A glycine, with no side chain to shield its backbone, lay in a loop at this site on a protein-tyrosine-phosphatase from Eubacteriales. The binder was a nanobody (VHH), numbered here sequentially along its chain.

Target sequence: MTGYWDIHNHILPGVDDGSGCMRETMEMLEEEYRQGVRHIVFTPHYRRGMFAIPREEIQTVYARVCEMAADRFPEMEFYLGCEYYIHSDASVERLRGNPKYYMAGSRTVLMEFAYEASYAWIMQTVSEVRQMGLQPVVAHAERYECLYKGRDRVAELKTQGAYIQINCESILGKCGRKAKHFCMKLLKEDQIDLMASDAHDTEYRIVNIREAAELISRKFGQEKVETIFIHIPKKIILT

Starting nanobody: EVQLVESGGGLVQAGGSLRLSCVASGIIIDDSYLAWYRQPPGNERDWVATIFDDFIMYADSVKGRFTVSRDNAKNTLYLQMNSLEPEDTATYYCWDALHKIWGQGTLVTVSS

A model of the two together, with the target as the first chain:
Amino acid sequence: MTGYWDIHNHILPGVDDGSGCMRETMEMLEEEYRQGVRHIVFTPHYRRGMFAIPREEIQTVYARVCEMAADRFPEMEFYLGCEYYIHSDASVERLRGNPKYYMAGSRTVLMEFAYEASYAWIMQTVSEVRQMGLQPVVAHAERYECLYKGRDRVAELKTQGAYIQINCESILGKCGRKAKHFCMKLLKEDQIDLMASDAHDTEYRIVNIREAAELISRKFGQEKVETIFIHIPKKIILT
Amino acid sequence: EVQLVESGGGLVQAGGSLRLSCVASGIIIDDSYLAWYRQPPGNERDWVATIFDDFIMYADSVKGRFTVSRDNAKNTLYLQMNSLEPEDTATYYCWDALHKIWGQGTLVTVSS
Repeated sequence: MTGYWDIHNHILPGVDDGSGCMRETMEMLEEEYRQGVRHIVFTPHYRRGMFAIPREEIQTVYARVCEMAADRFPEMEFYLGCEYYIHSDASVERLRGNPKYYMAGSRTVLMEFAYEASYAWIMQTVSEVRQMGLQPVVAHAERYECLYKGRDRVAELKTQGAYIQINCESILGKCGRKAKHFCMKLLKEDQIDLMASDAHDTEYRIVNIREAAELISRKFGQEKVETIFIHIPKKIILT
Repeated sequence: EVQLVESGGGLVQAGGSLRLSCVASGIIIDDSYLAWYRQPPGNERDWVATIFDDFIMYADSVKGRFTVSRDNAKNTLYLQMNSLEPEDTATYYCWDALHKIWGQGTLVTVSS
């Protein structure tokens, strides 16, 4: 099957802890294409104090990748997004009226927190971002320690208007049995909106969309695959 | 074994120049995106410049004053810093994006 979206990855070269060269970027794009991905939202980190190349310069890198990729992947569509790190009230406020931090031309924000962030902080942030008229997406929800506590914290975030994204590597067992079990539980409870590669390289944290989609198809059916990998991504990026 | 080592930092007066070096060992930097970052005292680490192939980007605060370059034969990344200002005072780090390693940093102090 083709037409998958990958809405969370680190394929742009040299701008964060993902791809480190143009060759690696092209190899990752070829793997995405081979696996049936046809829509890629590049989401380099934006995190003051670590990866904070100005978004204008990120646009330049993005344009060079698109130029090099155009003839090689004729059915691939590219978008520029951001994995936006939330660490303070100032970082939340910076999102107000600043579309350069949003996912492509949408009002969607892919939000990353510290692994040890409190549940109260995550919930407060979701609420504040919603009040700005934005659509929050909680990136790789299975990484936040606080979401493993209590029975219904992910459901509560969804009730506040967050979309929940998990990494394909987690459902495939690459991040340990605890993370896999948590993700499978959330899928069974219909609490997962999005899955993405979060790919960083060609060796360790790889593009793995097809393997994840096949697992979801076997466990939950093809309709779930289409919802998570096609319909919801299209809704939050294009509408 | 695998490391980046910065050198060339020190105390300099405003308007002066310094040249920083970042020597790689245990890896070959030829294909890497390489960058300089700096961390002013008591502040967050900021991006300074990136180089790969013939493509170079600079932070606005250093454009026209700093020049990044590389010598693949010596496995070394350079930062030429001219017209230094007190706000350039920081620990300067090199970063190899392909191999995912930071140097340990070299301190530059610009006195007024």

Every structure and outcome below was computed, not measured. The glycine was the target's G20, initially contacted by the binder's Y33 and L98. Each candidate was built on the best design so far, the incumbent, and compared with it.

Should F55->L and M57->L be made together, the prediction ran, recognition of the target would improve greatly. In CDR2, F55 had rested against the target's helical T60, V61 and R64, whereas leucine only grazed T60 and R64. Position 57 kept the target's E57 and exchanged V61 for T60. Elsewhere, the binder's Y33 gained packing and a hydrogen bond with the target's M22, and its F52 reached V61. Compact side chains may have let the binder settle better, though neither mutation was tested alone. This candidate became the incumbent.

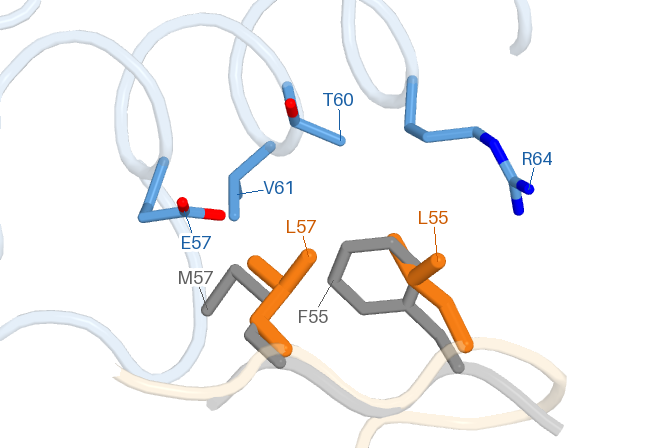
F55->L and M57->L beside the target's E57, T60, V61 and R64, with old side chains gray, new ones orange and target residues blue. These views use one predicted model apiece and draw its polar contacts as dashes; a bond that most other predictions lack is treated as absent in the text.

With A97->S, the binder held the target about as firmly in the model. Both residues packed against the target's G20 from CDR3, and the added hydroxyl found no hydrogen bond across the interface. Alanine stayed.

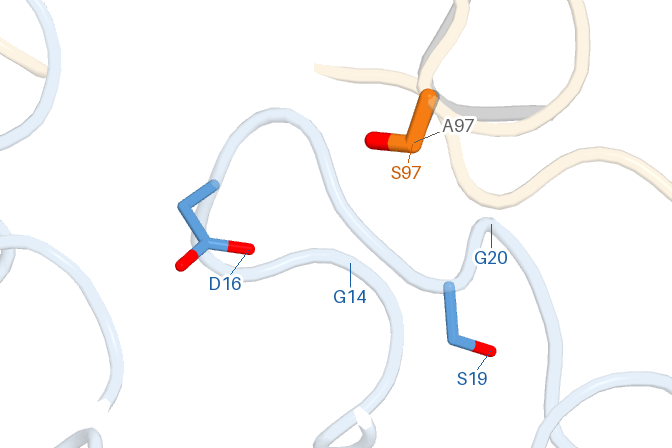
A97->S near the target's G14, D16, S19 and G20.

Once L55->W and A97->L were adopted, the binder was predicted to bind far more loosely. The model could not place it reliably, so the new contacts were unknown. Leucine may have crowded the target's G20, where alanine and serine fitted, or tryptophan may have been too bulky beside T60 and R64. Neither was kept.

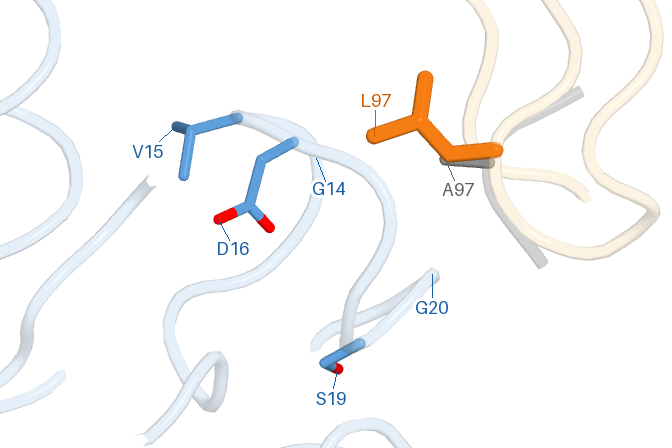
A97->L near the target's G14, V15, D16, S19 and G20.

Should Y33->F be made, recognition was expected to improve. This CDR1 ring still covered the target's P13, G14, G20, C21 and M22, and the backbone hydrogen bond to G20 survived. The hydrogen bond to M22's backbone went with the hydroxyl, while the binder's F52 shifted from V61 to M22. A partly buried hydroxyl can cost more in lost hydration than its bond repays, which may explain the gain. This became the incumbent.

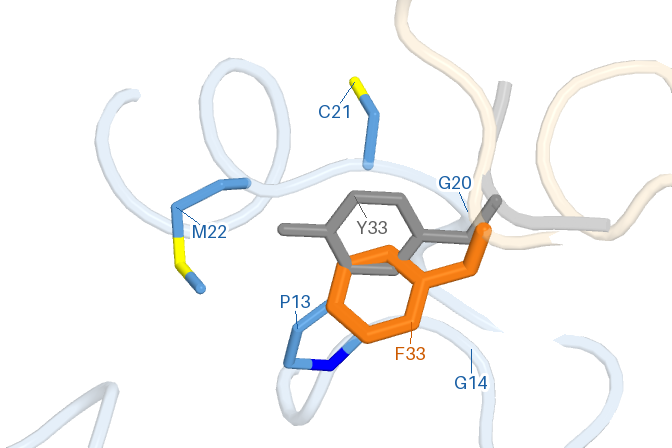
Y33->F against the target's P13, G14, G20, C21 and M22.

With L57->F and L98->K, the modelled binder held the target less firmly. F57 touched the target's E57 and V61 instead of T60. In CDR3, K98 kept C21 but lost G20, and brought a positive charge near the target's R23. The binder's framework E44 also lost its contacts with R48 and G49, including a salt bridge. Charge repulsion was a plausible cause, but not separable from the larger residue at 57. Both were dropped.

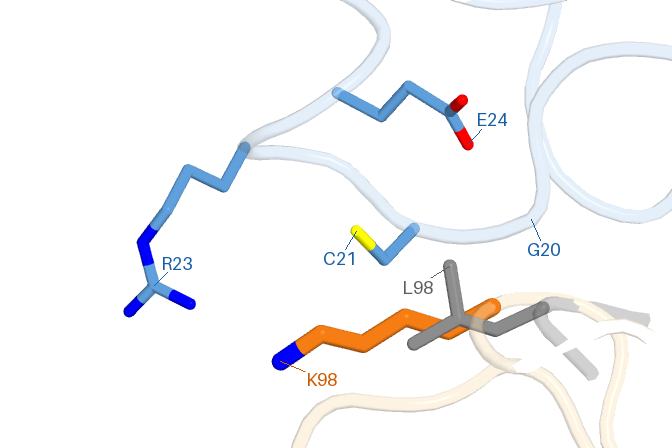
L98->K near the target's G20, C21, R23 and E24.

Once F52->P was adopted, predicted binding was looser. The CDR2 phenylalanine had leaned on the target's M22, but proline made no lasting contact, and the binder's F33 lost M22 too. Small gains at the target's T60 and G18 evidently did not make up for uncovering the methionine, and proline may also have strained the loop. F52 stayed.

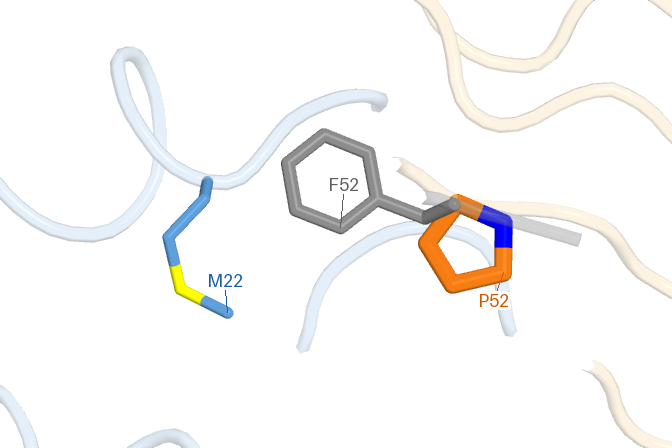
F52->P beside the target's M22.

Should D54->E and A97->D be made, recognition was predicted to deteriorate sharply. No dependable pose emerged. In the incumbent, D54 of CDR2 formed a salt bridge with the target's R64, and A97 lay against G20. A longer acid might have upset that bridge, or a carboxylate might have been unwelcome against a loop already carrying D16 and D17. The pair was discarded.

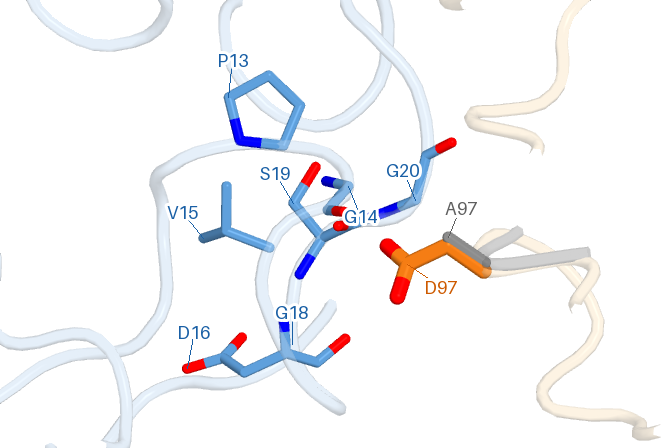
A97->D, laid onto the earlier design's pose, near the target's P13, G14, V15, D16, G18, S19 and G20.

With D31->E, the computed hold on the target was about as firm. The longer CDR1 acid preserved the salt bridge to the target's R23 and added packing on C21, to no clear benefit. D31 was retained.

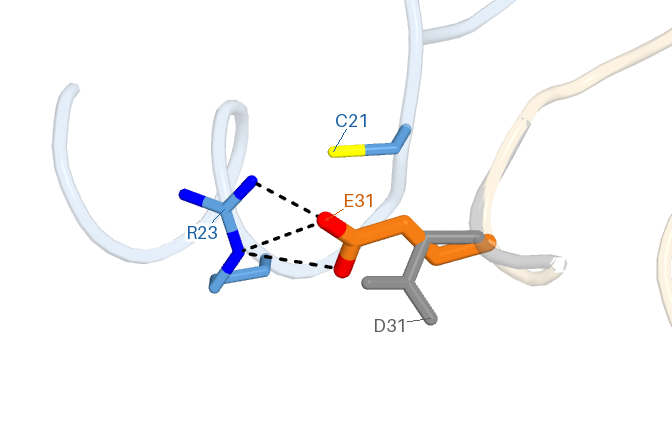
D31->E beside the target's C21 and R23.

Once K100->Y was adopted, the binder was expected to bind much more loosely. The CDR3 lysine had lain against the target's D17 and hydrogen-bonded to the backbone of G18, while tyrosine kept only the D17 contact. The binder's F33 also lost its packing on G20, and W95 and W102 both left the target's F51, although W95 gained G14. Lysine's slender, positively charged side chain probably suited this acidic loop and helped keep its neighbours seated. It stayed.

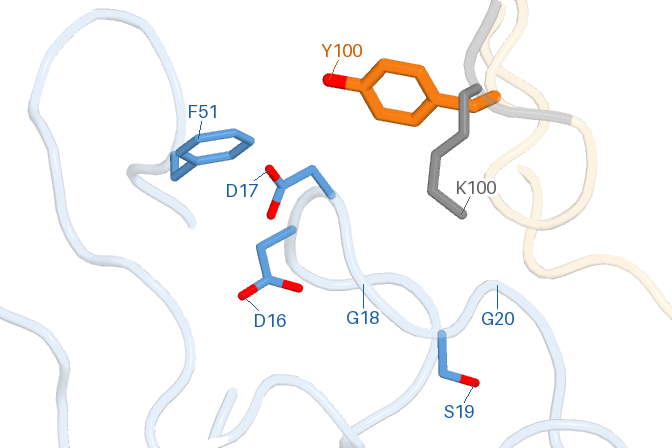
K100->Y near the target's D16, D17, G18, S19, G20 and F51.

Should Y58->L be made, recognition would continue essentially unaltered, according to the model. Either side chain at this CDR2 position only brushed the target's E57, so there was apparently little to lose. The incumbent stood.

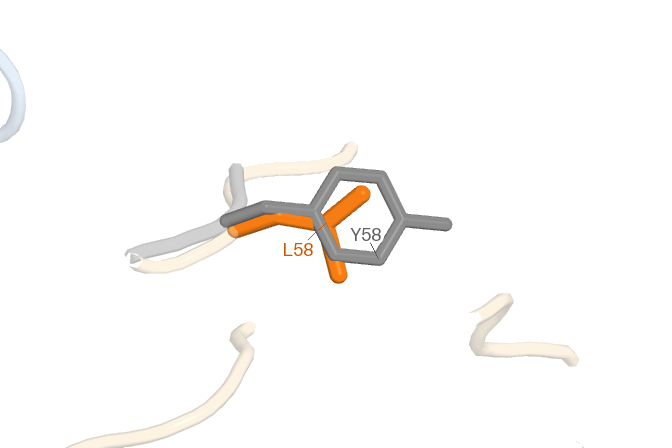
Y58->L, with no target residue close enough to be drawn.

With F33->N and W95->T, the binder was predicted to hold the target far less firmly. Asparagine retained only the target's G20 out of the ring's broad footprint, without the backbone hydrogen bond. In CDR3, threonine lost tryptophan's contact with the target's F51. The binder's W102 left F51 as well, K100 left D17, and the E44 salt bridge to R48 broke. Shrinking two aromatics probably removed too much packing, though their shares were unknown. Both mutations were rejected.

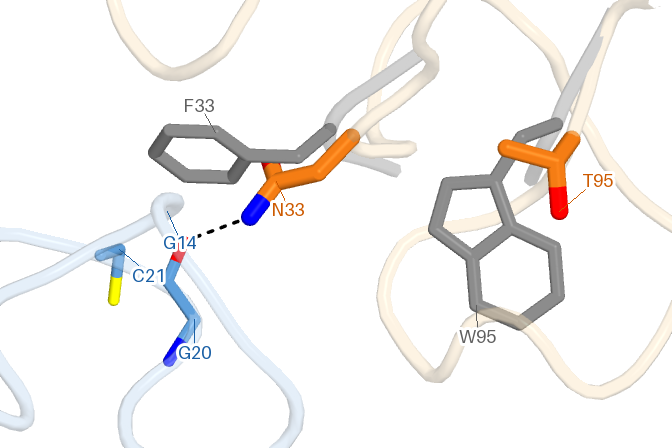
F33->N and W95->T, with the old binder laid onto the new pose, near the target's G14, G20 and C21.

Once F33->Y and L98->S were adopted, modelled binding became far looser. Tyrosine regained its hydrogen bond to the target's M22 but lost G20. Serine touched G20 and bonded to its backbone, yet gave up C21. The binder's F52 lost M22, A97 lost G20, and K63 lost its salt bridge to the target's E57. Tyrosine had already fared worse than phenylalanine, and the larger drop here suggested that serine added to the cost. Neither was carried forward.

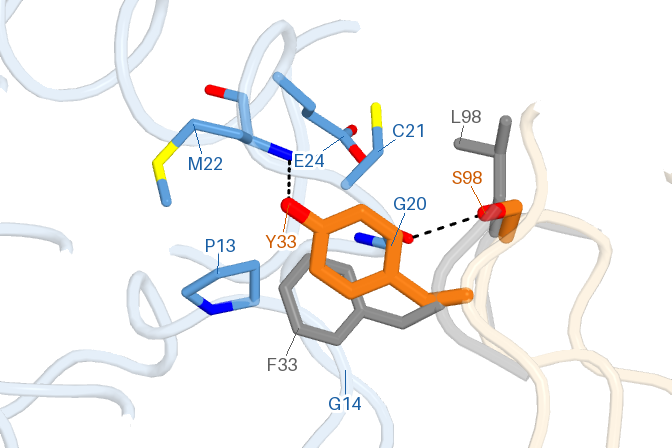
F33->Y and L98->S near the target's P13, G14, G20, C21, M22 and E24.

Should Y58->R be made, predicted recognition would stay much the same. Arginine, like tyrosine, only skimmed the target's E57 and formed no salt bridge, although the binder's L57 picked up that glutamate. An opposite charge nearby was apparently not enough, and Y58 remained.

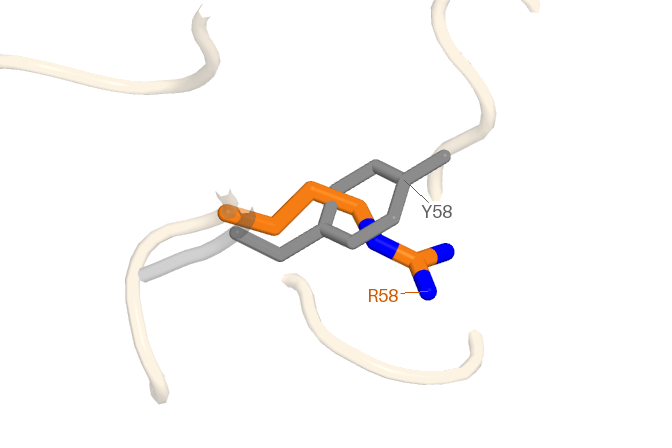
Y58->R, with no target residue near enough to be shown.

With L98->Y, the binder was expected to hold the target about as firmly. Tyrosine kept the target's G20 and C21 and reached E24, while the binder's D31 lost its salt bridge to R23. These changes may have cancelled, or both may have mattered little. Leucine stayed.

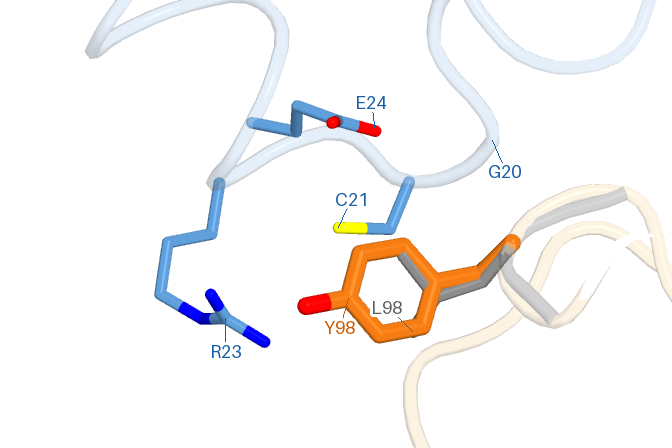
L98->Y near the target's G20, C21, R23 and E24.

Once F52->L and L57->I were adopted, the binder bound far more loosely in the prediction. L52 touched the target's P13 and C21 as well as M22, I57 added E57 to T60, and the binder's L98 gained a backbone hydrogen bond with G20. However, the binder's F33 lost its packing on G20, C21 and M22. The new contacts seemingly came at that ring's expense, though neither mutation could be singled out. The incumbent was kept.

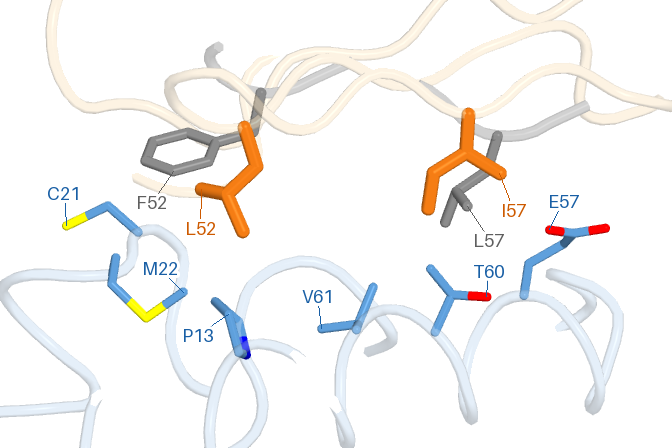
F52->L and L57->I near the target's P13, C21, M22, E57, T60 and V61.

The best design overall carried Y33->F, F55->L and M57->L. It had a confidently modelled interface and was predicted to bind far better than the start.

Final nanobody: EVQLVESGGGLVQAGGSLRLSCVASGIIIDDSFLAWYRQPPGNERDWVATIFDDLILYADSVKGRFTVSRDNAKNTLYLQMNSLEPEDTATYYCWDALHKIWGQGTLVTVSS

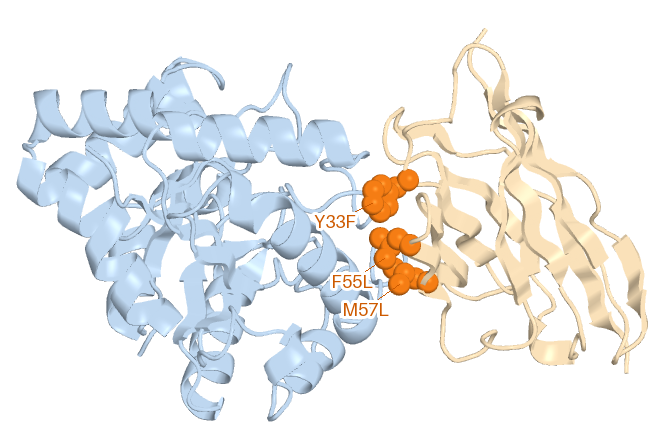
The final complex, target pale blue and binder pale orange, with side chains that differ from the start as orange spheres.

For this target, the predictions favor phenylalanine at binder position 33, spread over the target's P13, G14 and G20 through M22, with F52 beside it on M22. They favor lysine at 100 against D17 and G18, a small neutral residue at 97, and leucine or tyrosine at 98 over G20 and C21. Leucines at 55 and 57, supported only as a pair, suit the helix around T60. The best model also placed the binder's W95 and W102 on the target's F51, W47 on I53, P54 and E57, and D31, E44, D54 and K63 in salt bridges with R23, R48, R64 and E57 respectively. Position 58 was tolerant, and 31 accepted either acid. The predictions argue against proline at 52, tyrosine at 100 and changes that lift F33 off its loop. Less certainly, since these came in paired mutations, they discourage bulk or negative charge at 97, lysine or serine at 98, and small polar residues at 33 and 95.